The target was a non-specific lipid-transfer protein from flowering plants (Mesangiospermae).

Target sequence: MARSAALFAILFAFAWSAAPYAEGAITCGAVDSKIGPCVSYVMGKGPLPAGCCSGIRSLNSMAKSTPDRQQACNCLKSAAAKLPGLKVPLAAGLPGKCGVSLPYSISTSINCATVH

Starting nanobody, numbered sequentially along the chain: EVQLLESGGGLVQPGGSLRLSCAASGRTEDIWAQGWFRQAPGKGREFVATIYVYLGRTYYGDSVKGRFTISRDNSKNTAYLQMNSLRAEDTAVYYCAARSKYYDYNVSGGESGYWGQGTQVTVSS

Folding the sequences together gives this model.
């Protein structure tokens, strides 16, 4: 029973989030699918949704190599640039609130080439 | 609760165009993504397009890139799929889907989205 539900959820998540190019490489579509629930919170427009921290943990698990972490950083930087109402302190505090250690600060000014 | 209502399907000749609409109602402030999937007879569900509500970024399946365009009118909570240069292989039931920020599909294994009932698109001479 539990195995069937988990398998179904995994397949559905891939179909929606991966936009059928994921060969194991991180794409900004995949990053967007993980952080999407966080956006209202970091814009100061509502409470932190349950899916936000789960999405950040999932993104952290996906980004295991240095190139993956640099690509995720670039995707987050690009996403932040599209949010003119972004509250930087809320975005910067997300890893701590979610209990996740990220190798970089979330900002529009970070140099993602320095992320390891 | 979110309800999704598709419209705009129909019969069209190859090379023609259609525009699908997906109006969301209910707790629409919870939606962070809307998109389209399709299912042809005897085939599995295929990803067509998605739009992320706040980011405005769009993504497409390989089979429709360059021919289909997804957009959203945020004031009407309605997503649109403009389908151009239609081909016989585009014949399918097109389902609108949306994701709410209150469901966490990574933890419970439950579905984290809402689905419309579908609209038929038929591309035939």
């Amino acid at each position: 029973m539990a195995r069937s539900a988990a398998l179904f959820a995994i397949l559905f998540a891939f179909a929606w989030s991966a936009a059928p190019y994921a060969e194991g490489a991180i794409t900004c579509g995949a990053v967007d699918s993980k952080i999407g629930p966080c956006v209202s919170y970091v814009m100061g427009k509502g409470p932190l949704p349950a899916g936000c921290c789960s999405g950040i943990r999932s993104l952290n698990s996906m980004a295991k190599s240095t190139p993956d972490r640099q690509q995720a950083c670039n995707c987050l930087k690009s996403a932040a640039a599209k949010l003119p109402g972004l509250k930087v302190p809320l975005a910067a505090g997300l890893p701590g609130k979610c209990g996740v250690s990220l190798p970089y600060s979330i900002s529009t000014s970070i140099n993602c080439a320095t992320v390891h | 609760e979110v309800q999704l209502l598709e419209s705009g399907g129909g019969l069209v000749q190859p090379g023609g165009s259609l525009r699908l609409s997906c109006a969301a109602s209910g707790r629409t402030e919870d939606i962070w993504a809307q998109g389209w999937f399709r299912q042809a007879p005897g085939k599995g569900r295929e990803f067509v397009a998605t739009i992320y509500v706040y980011l405005g970024r769009t993504y497409y399946g390989d089979s429709v890139k360059g021919r289909f365009t997804i957009s959203r009118d945020n004031s009407k909570n309605t997503a649109y799929l403009q389908m151009n240069s239609l081909r016989a292989e585009d014949t399918a039931v097109y389902y609108c889907a949306a994701r709410s920020k209150y469901y966490d599909y990574n933890v419970s294994g439950g579905e984290s989205g809402y689905w419309g009932q579908g609209t038929q698109v038929t591309v035939s001479s």

All structures and binding effects here were predicted by a model, and experiments might show otherwise.

The first step gave the binder asparagine in place of Ala33, valine in place of Leu55 and aspartate in place of Glu111. On the target, the alanine had touched Trp16, the leucine Asp32, Ala79 and Leu83, and the glutamate, faintly, Phe12. Computed binding fell sharply, and the starting design remained the current lead. No reliable pose emerged to show which mutation was responsible.

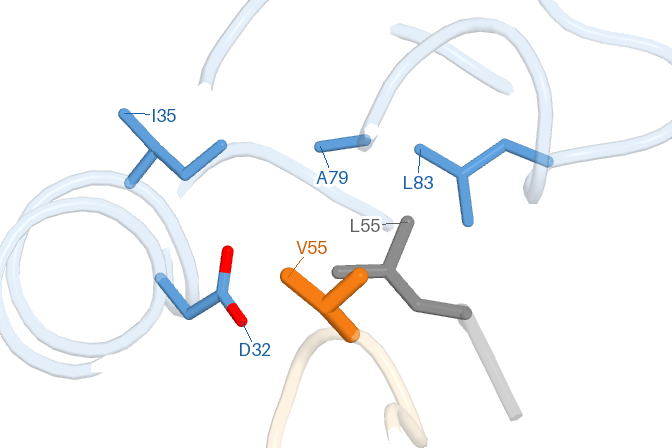
Valine (orange) in place of binder Leu55 (gray), with target Asp32, Ala79 and Leu83 in blue. These views use one predicted model apiece and draw its polar contacts as dashes; some don't hold up in repeat predictions, and the text doesn't count them.

Step two put tyrosine in place of Trp32, proline in place of Lys101 and glycine in place of Asn106. The tryptophan had covered target Ser33, Gly36 and Pro37, the lysine had reached target Ser40 and Pro49, and the asparagine target Ser54. Predicted binding hardly moved, and the mutations were not kept. The tyrosine still covered target Gly36 and Pro37, while the proline met Pro37 and Pro49, perhaps offsetting the lost hydrogen bond to Ser40.

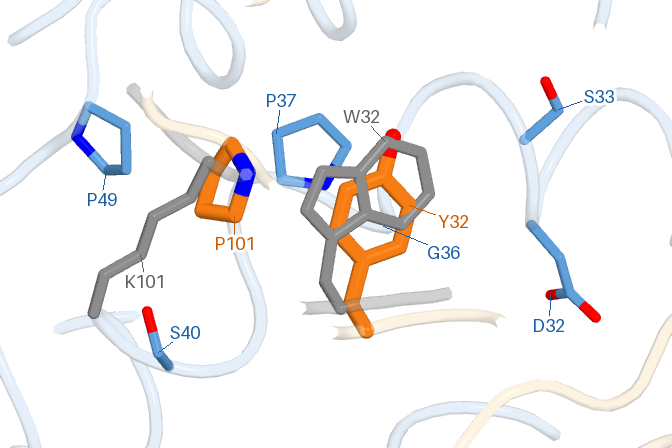
Proline in place of Lys101 and tyrosine in place of Trp32, with target Gly36, Pro37 and Pro49.

Next came aspartate in place of Thr50, threonine in place of Tyr59 and tyrosine in place of Ala98. Binder Tyr59 had rested on target Gly29 and hydrogen-bonded to Asp32; the other two had grazed target Trp16. The variant was predicted to bind far more weakly and had no dependable pose. Threonine may have been too short to replace the tyrosine, though that mutation was not isolated.

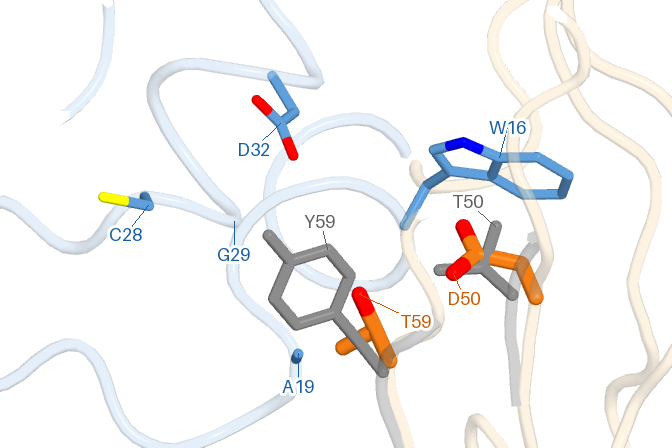
Threonine in place of Tyr59 and aspartate in place of Thr50, overlaid on the earlier pose with target Trp16, Gly29 and Asp32.

Step four tried phenylalanine in place of Arg99, a CDR3 residue lying against target Trp16. Computed binding went down. The ring found no steady partner, the pose shifted, and binder Ala33 and Phe37 also left Trp16, suggesting that a rigid ring fitted here less well than a flexible chain.

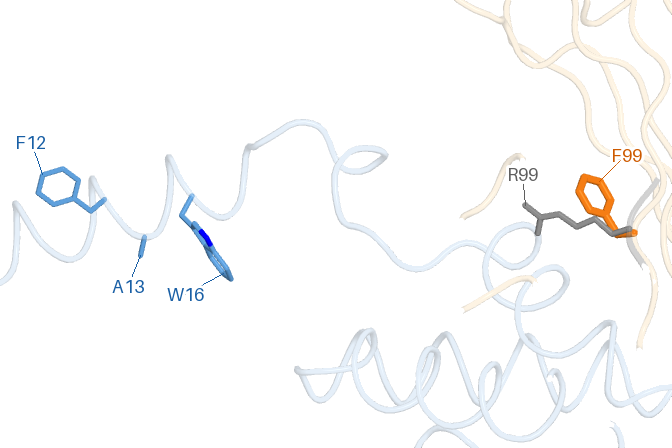
Phenylalanine in place of Arg99, with target Phe12, Ala13 and Trp16.

In CDR1, step five put threonine in place of Trp32, which had spanned target Ser33, Gly36 and Pro37. This design was predicted to bind more weakly. In a shifted pose, threonine reached only Ser33. Glycine leaves a helix surface exposed, and covering it probably took a broad ring.

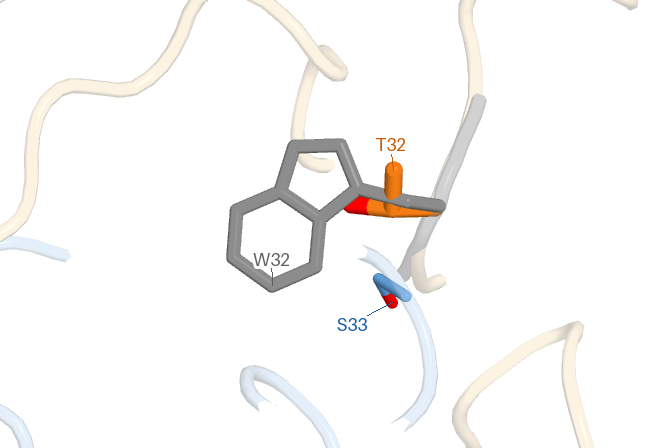
Threonine in place of Trp32 beside target Ser33, with the old binder overlaid on the new pose.

Step six introduced isoleucine in place of Tyr52, a CDR2 residue pressed against target Asp32 and Ser33. Computed binding went up, making this the current lead. Isoleucine only brushed the target, but the binder resettled: its Tyr54 reached target Lys45, its Leu55 met target Lys82, and its Lys101 formed a backbone-to-backbone hydrogen bond with target Gly51. The smaller side chain may have let these residues seat better.

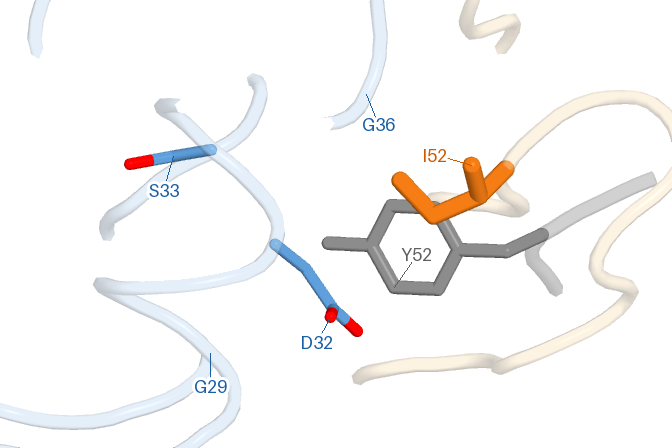
Isoleucine in place of Tyr52, with target Asp32, Ser33 and Gly36.

Step seven combined tyrosine in place of Trp32, lysine in place of Tyr103 and isoleucine in place of Val107. The tryptophan had covered target Ser33, Gly36 and Pro37, Tyr103 had skimmed target Gly51 and Ser54, and the valine had lacked a steady contact. The variant was predicted to bind more tightly and became the current lead. As the pose shifted, binder Tyr32 preserved the ring contacts and added a hydrogen bond to the backbone of target Ser33. That bond plausibly helped, although the three mutations were not separated.

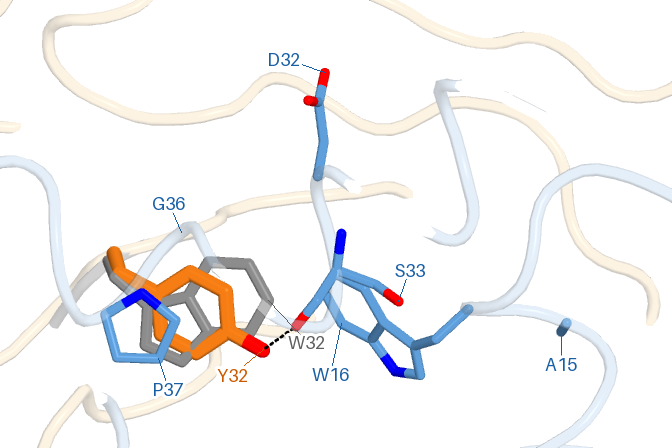
Tyrosine in place of Trp32, with target Ser33, Gly36 and Pro37.

The eighth step put phenylalanine in place of Ser108, a CDR3 residue without a lasting target contact. Computed binding dropped, so serine stayed. The ring found no partner either, and binder Asn106 gained a hydrogen bond to the backbone of target Ser54, so the contacts did not explain the loss.

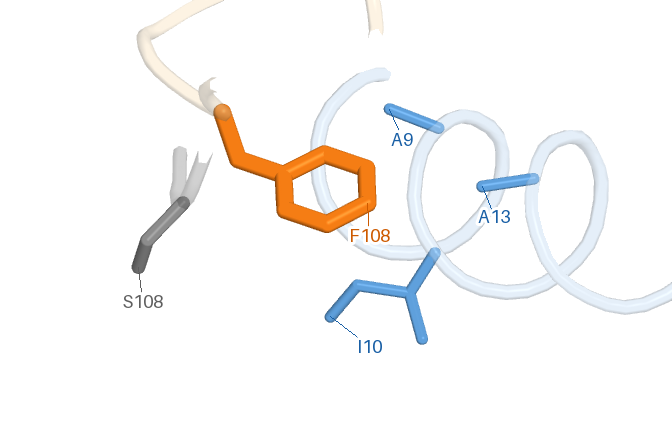
Phenylalanine in place of Ser108, with target Ala9, Ile10 and Ala13.

Step nine brought methionine in place of Gln34, leucine in place of Arg99 and alanine in place of Gly113. The arginine had leaned on target Trp16, the glutamine had grazed it, and the glycine had made no steady contact. Much weaker binding was predicted. Leucine still touched Trp16, but the pose moved and binder Tyr54 lost target Met43, among other changes. That rearrangement may have been the cost.

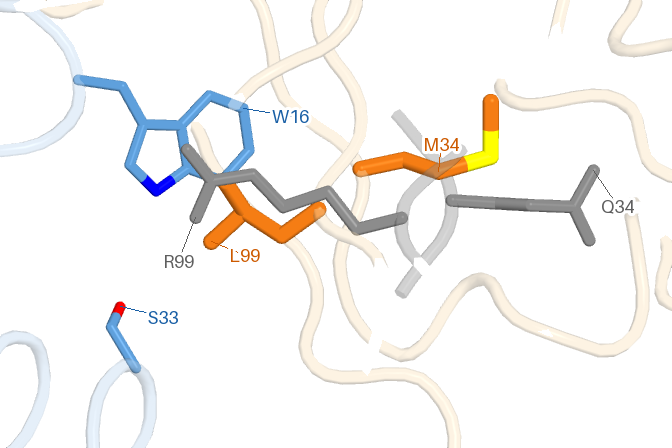
Leucine in place of Arg99 and methionine in place of Gln34, with target Trp16 and Ser33.

Step ten altered CDR3 with asparagine in place of Asp104, glycine in place of Tyr105 and phenylalanine in place of Ser108. Only the aspartate had held the target, through a hydrogen bond to Ser54. Computed binding rose, and all three mutations entered the current lead. Binder Asn104 hydrogen-bonded to target Lys34 and Ser58, the backbones of binder Gly105 and Ile107 bonded to target Lys34 and Ser33 respectively, and Phe108 lay on target Gly29. Some contacts with target Ala15 and Trp16 disappeared as the pose shifted. Since phenylalanine alone had lowered predicted binding, its effect probably depended on its neighbors, with glycine perhaps letting the loop bend differently.

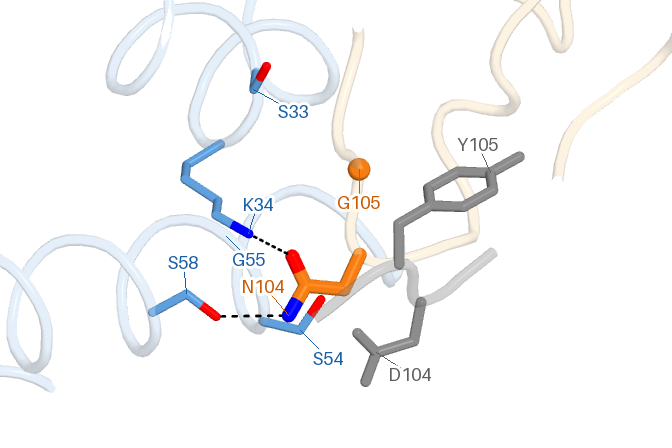
Asparagine in place of Asp104 and glycine in place of Tyr105, with target Lys34, Ser54 and Ser58.

Step eleven tested tryptophan in place of Arg57. This CDR2 arginine had formed a salt bridge with target Asp32, hydrogen-bonded to target Ser78 and the Cys75 backbone, and lain along Ala79 and Lys82. Computed binding fell steeply, with no trustworthy pose. A neutral, rigid ring presumably could not replace arginine's charge and hydrogen bonds.

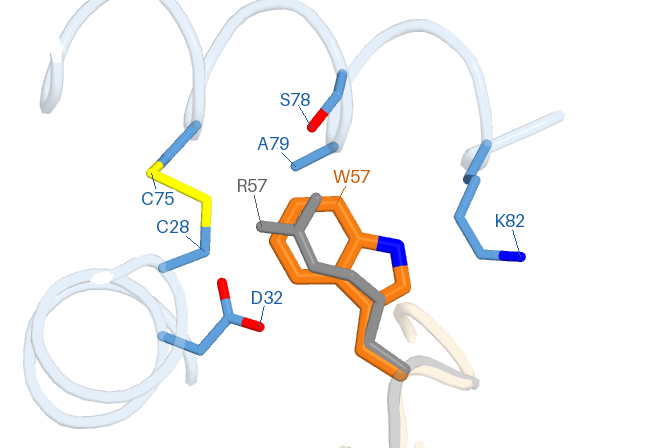
Tryptophan in place of Arg57, overlaid on the earlier pose with target Asp32, Cys75 and Ser78.

The twelfth step put arginine in place of Lys101, asparagine in place of Lys103 and leucine in place of Ile107. Binder Lys101 had engaged target Pro37, Ser40, Pro49 and Gly51, Lys103 had made only glancing contacts, and Ile107 had held target Ser33. The result was predicted to bind more weakly. Arginine and leucine kept their predecessors' contacts, but binder Asn104 and Gly105 lost their hydrogen bonds to target Lys34, a likely source of the decline.

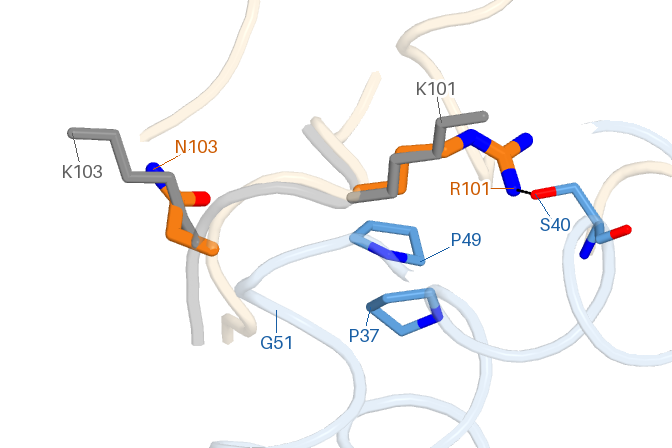
Arginine in place of Lys101 and asparagine in place of Lys103, with target Pro37, Ser40, Pro49 and Gly51.

Step thirteen used glutamine in place of Leu55 and leucine in place of both Lys103 and Phe108. Binder Leu55 had nestled against target Ala79, Lys82 and Leu83, Lys103 had skimmed the surface, and Phe108 had covered target Gly29. Computed binding went far down, and no clear pose formed. Polar glutamine may have suited the largely nonpolar patch poorly, though the other mutations could have contributed.

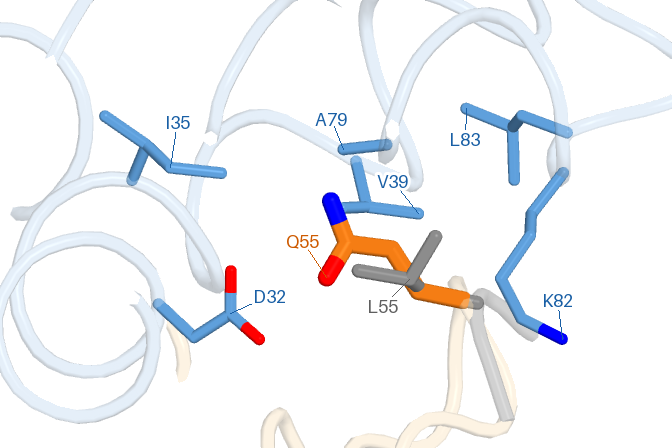
Glutamine in place of Leu55, overlaid on the earlier pose with target Ala79, Lys82 and Leu83.

Aspartate in place of Asn106, which had brushed target Ser33, made up step fourteen. Predicted binding was essentially unchanged, and the current lead stood. The aspartate remained just as peripheral, which probably explained the tolerance, while binder Asn104 traded target Lys34 and Ser58 for Ser54.

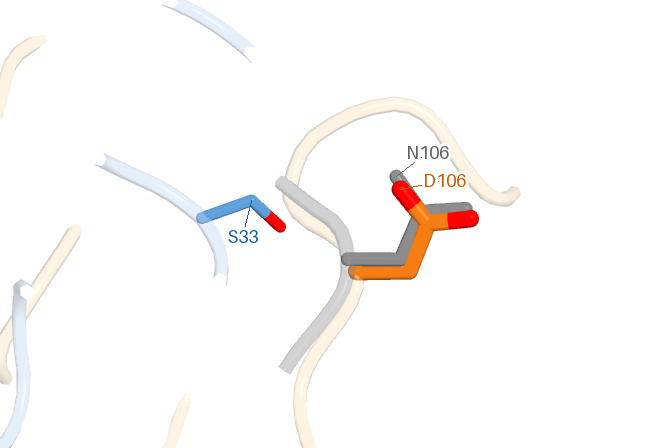
Aspartate in place of Asn106, with target Ser33.

Step fifteen joined leucine in place of Arg57, arginine in place of Lys101 and leucine in place of Phe108. The original residues had supplied, respectively, the network around target Asp32, hydrogen bonds to target Ser40 and Gly51, and contact with target Gly29. The design was predicted to bind far more weakly and could not be placed reliably. Judging from step eleven, losing Arg57 was the likeliest cause.

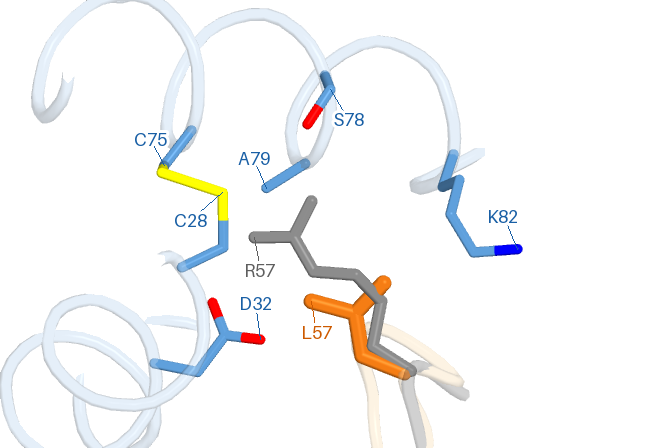
Leucine in place of Arg57, overlaid on the earlier pose with target Asp32, Cys75 and Ser78.

Step sixteen put glutamine in place of Tyr32, which had covered target Gly36 and Pro37 and bonded to the Ser33 backbone. Computed binding plunged, leaving no credible pose. Glutamine can also form hydrogen bonds, so the missing ring probably mattered, as it seemed to with threonine.

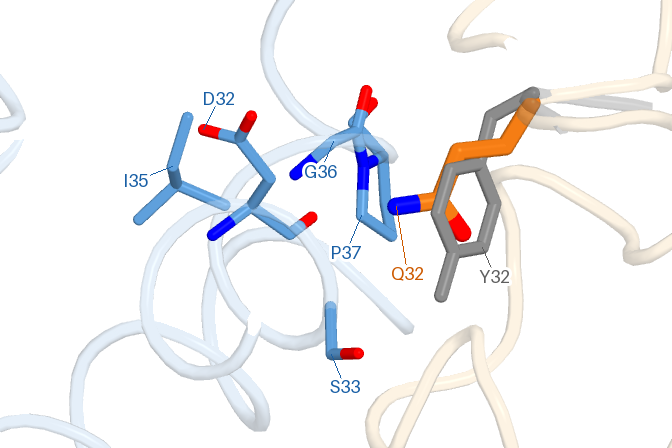
Glutamine in place of Tyr32, overlaid on the earlier pose with target Ser33, Gly36 and Pro37.

The best design was that of step ten, carrying Tyr32, Ile52, Lys103, Asn104, Gly105, Ile107 and Phe108. It was predicted to bind far more tightly than the start, with a confidently modelled interface.

Final sequence: EVQLLESGGGLVQPGGSLRLSCAASGRTEDIYAQGWFRQAPGKGREFVATIIVYLGRTYYGDSVKGRFTISRDNSKNTAYLQMNSLRAEDTAVYYCAARSKYKNGNIFGGESGYWGQGTQVTVSS

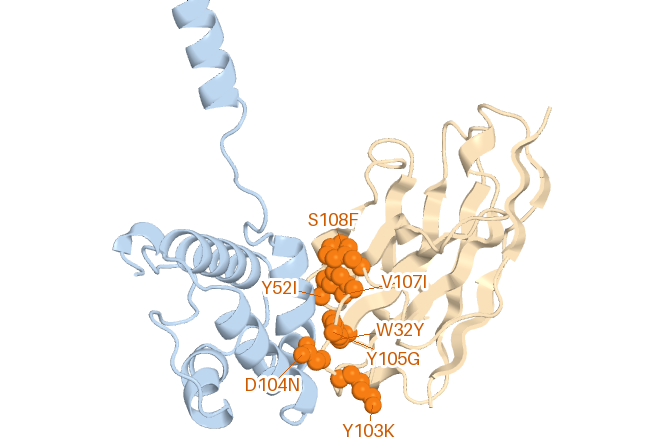
The final complex, with the target pale blue, the binder pale orange and the mutated side chains as orange spheres.

For this target, the predictions favored an aromatic ring at binder position 32, over target Gly36 and Pro37. In CDR2, they favored Arg57 and Tyr59 converging on target Asp32, isoleucine over tyrosine at 52, Tyr54 against target Val39, Met43 and Lys45, and nonpolar Leu55 beside target Ala79 and Leu83. In CDR3, they favored Lys101 bonding to target Ser40 and Gly51, and a loop with Asn104, Gly105, Ile107 and Phe108 reaching target Gly29, Ser33, Lys34 and Ser58. Single mutations supported the choices at 32, 52 and 57; the rest relied on modelled contacts and grouped mutations. The predictions argued against removing Arg57, putting a nonaromatic polar residue at 32, or adding phenylalanine on its own at 99 or 108.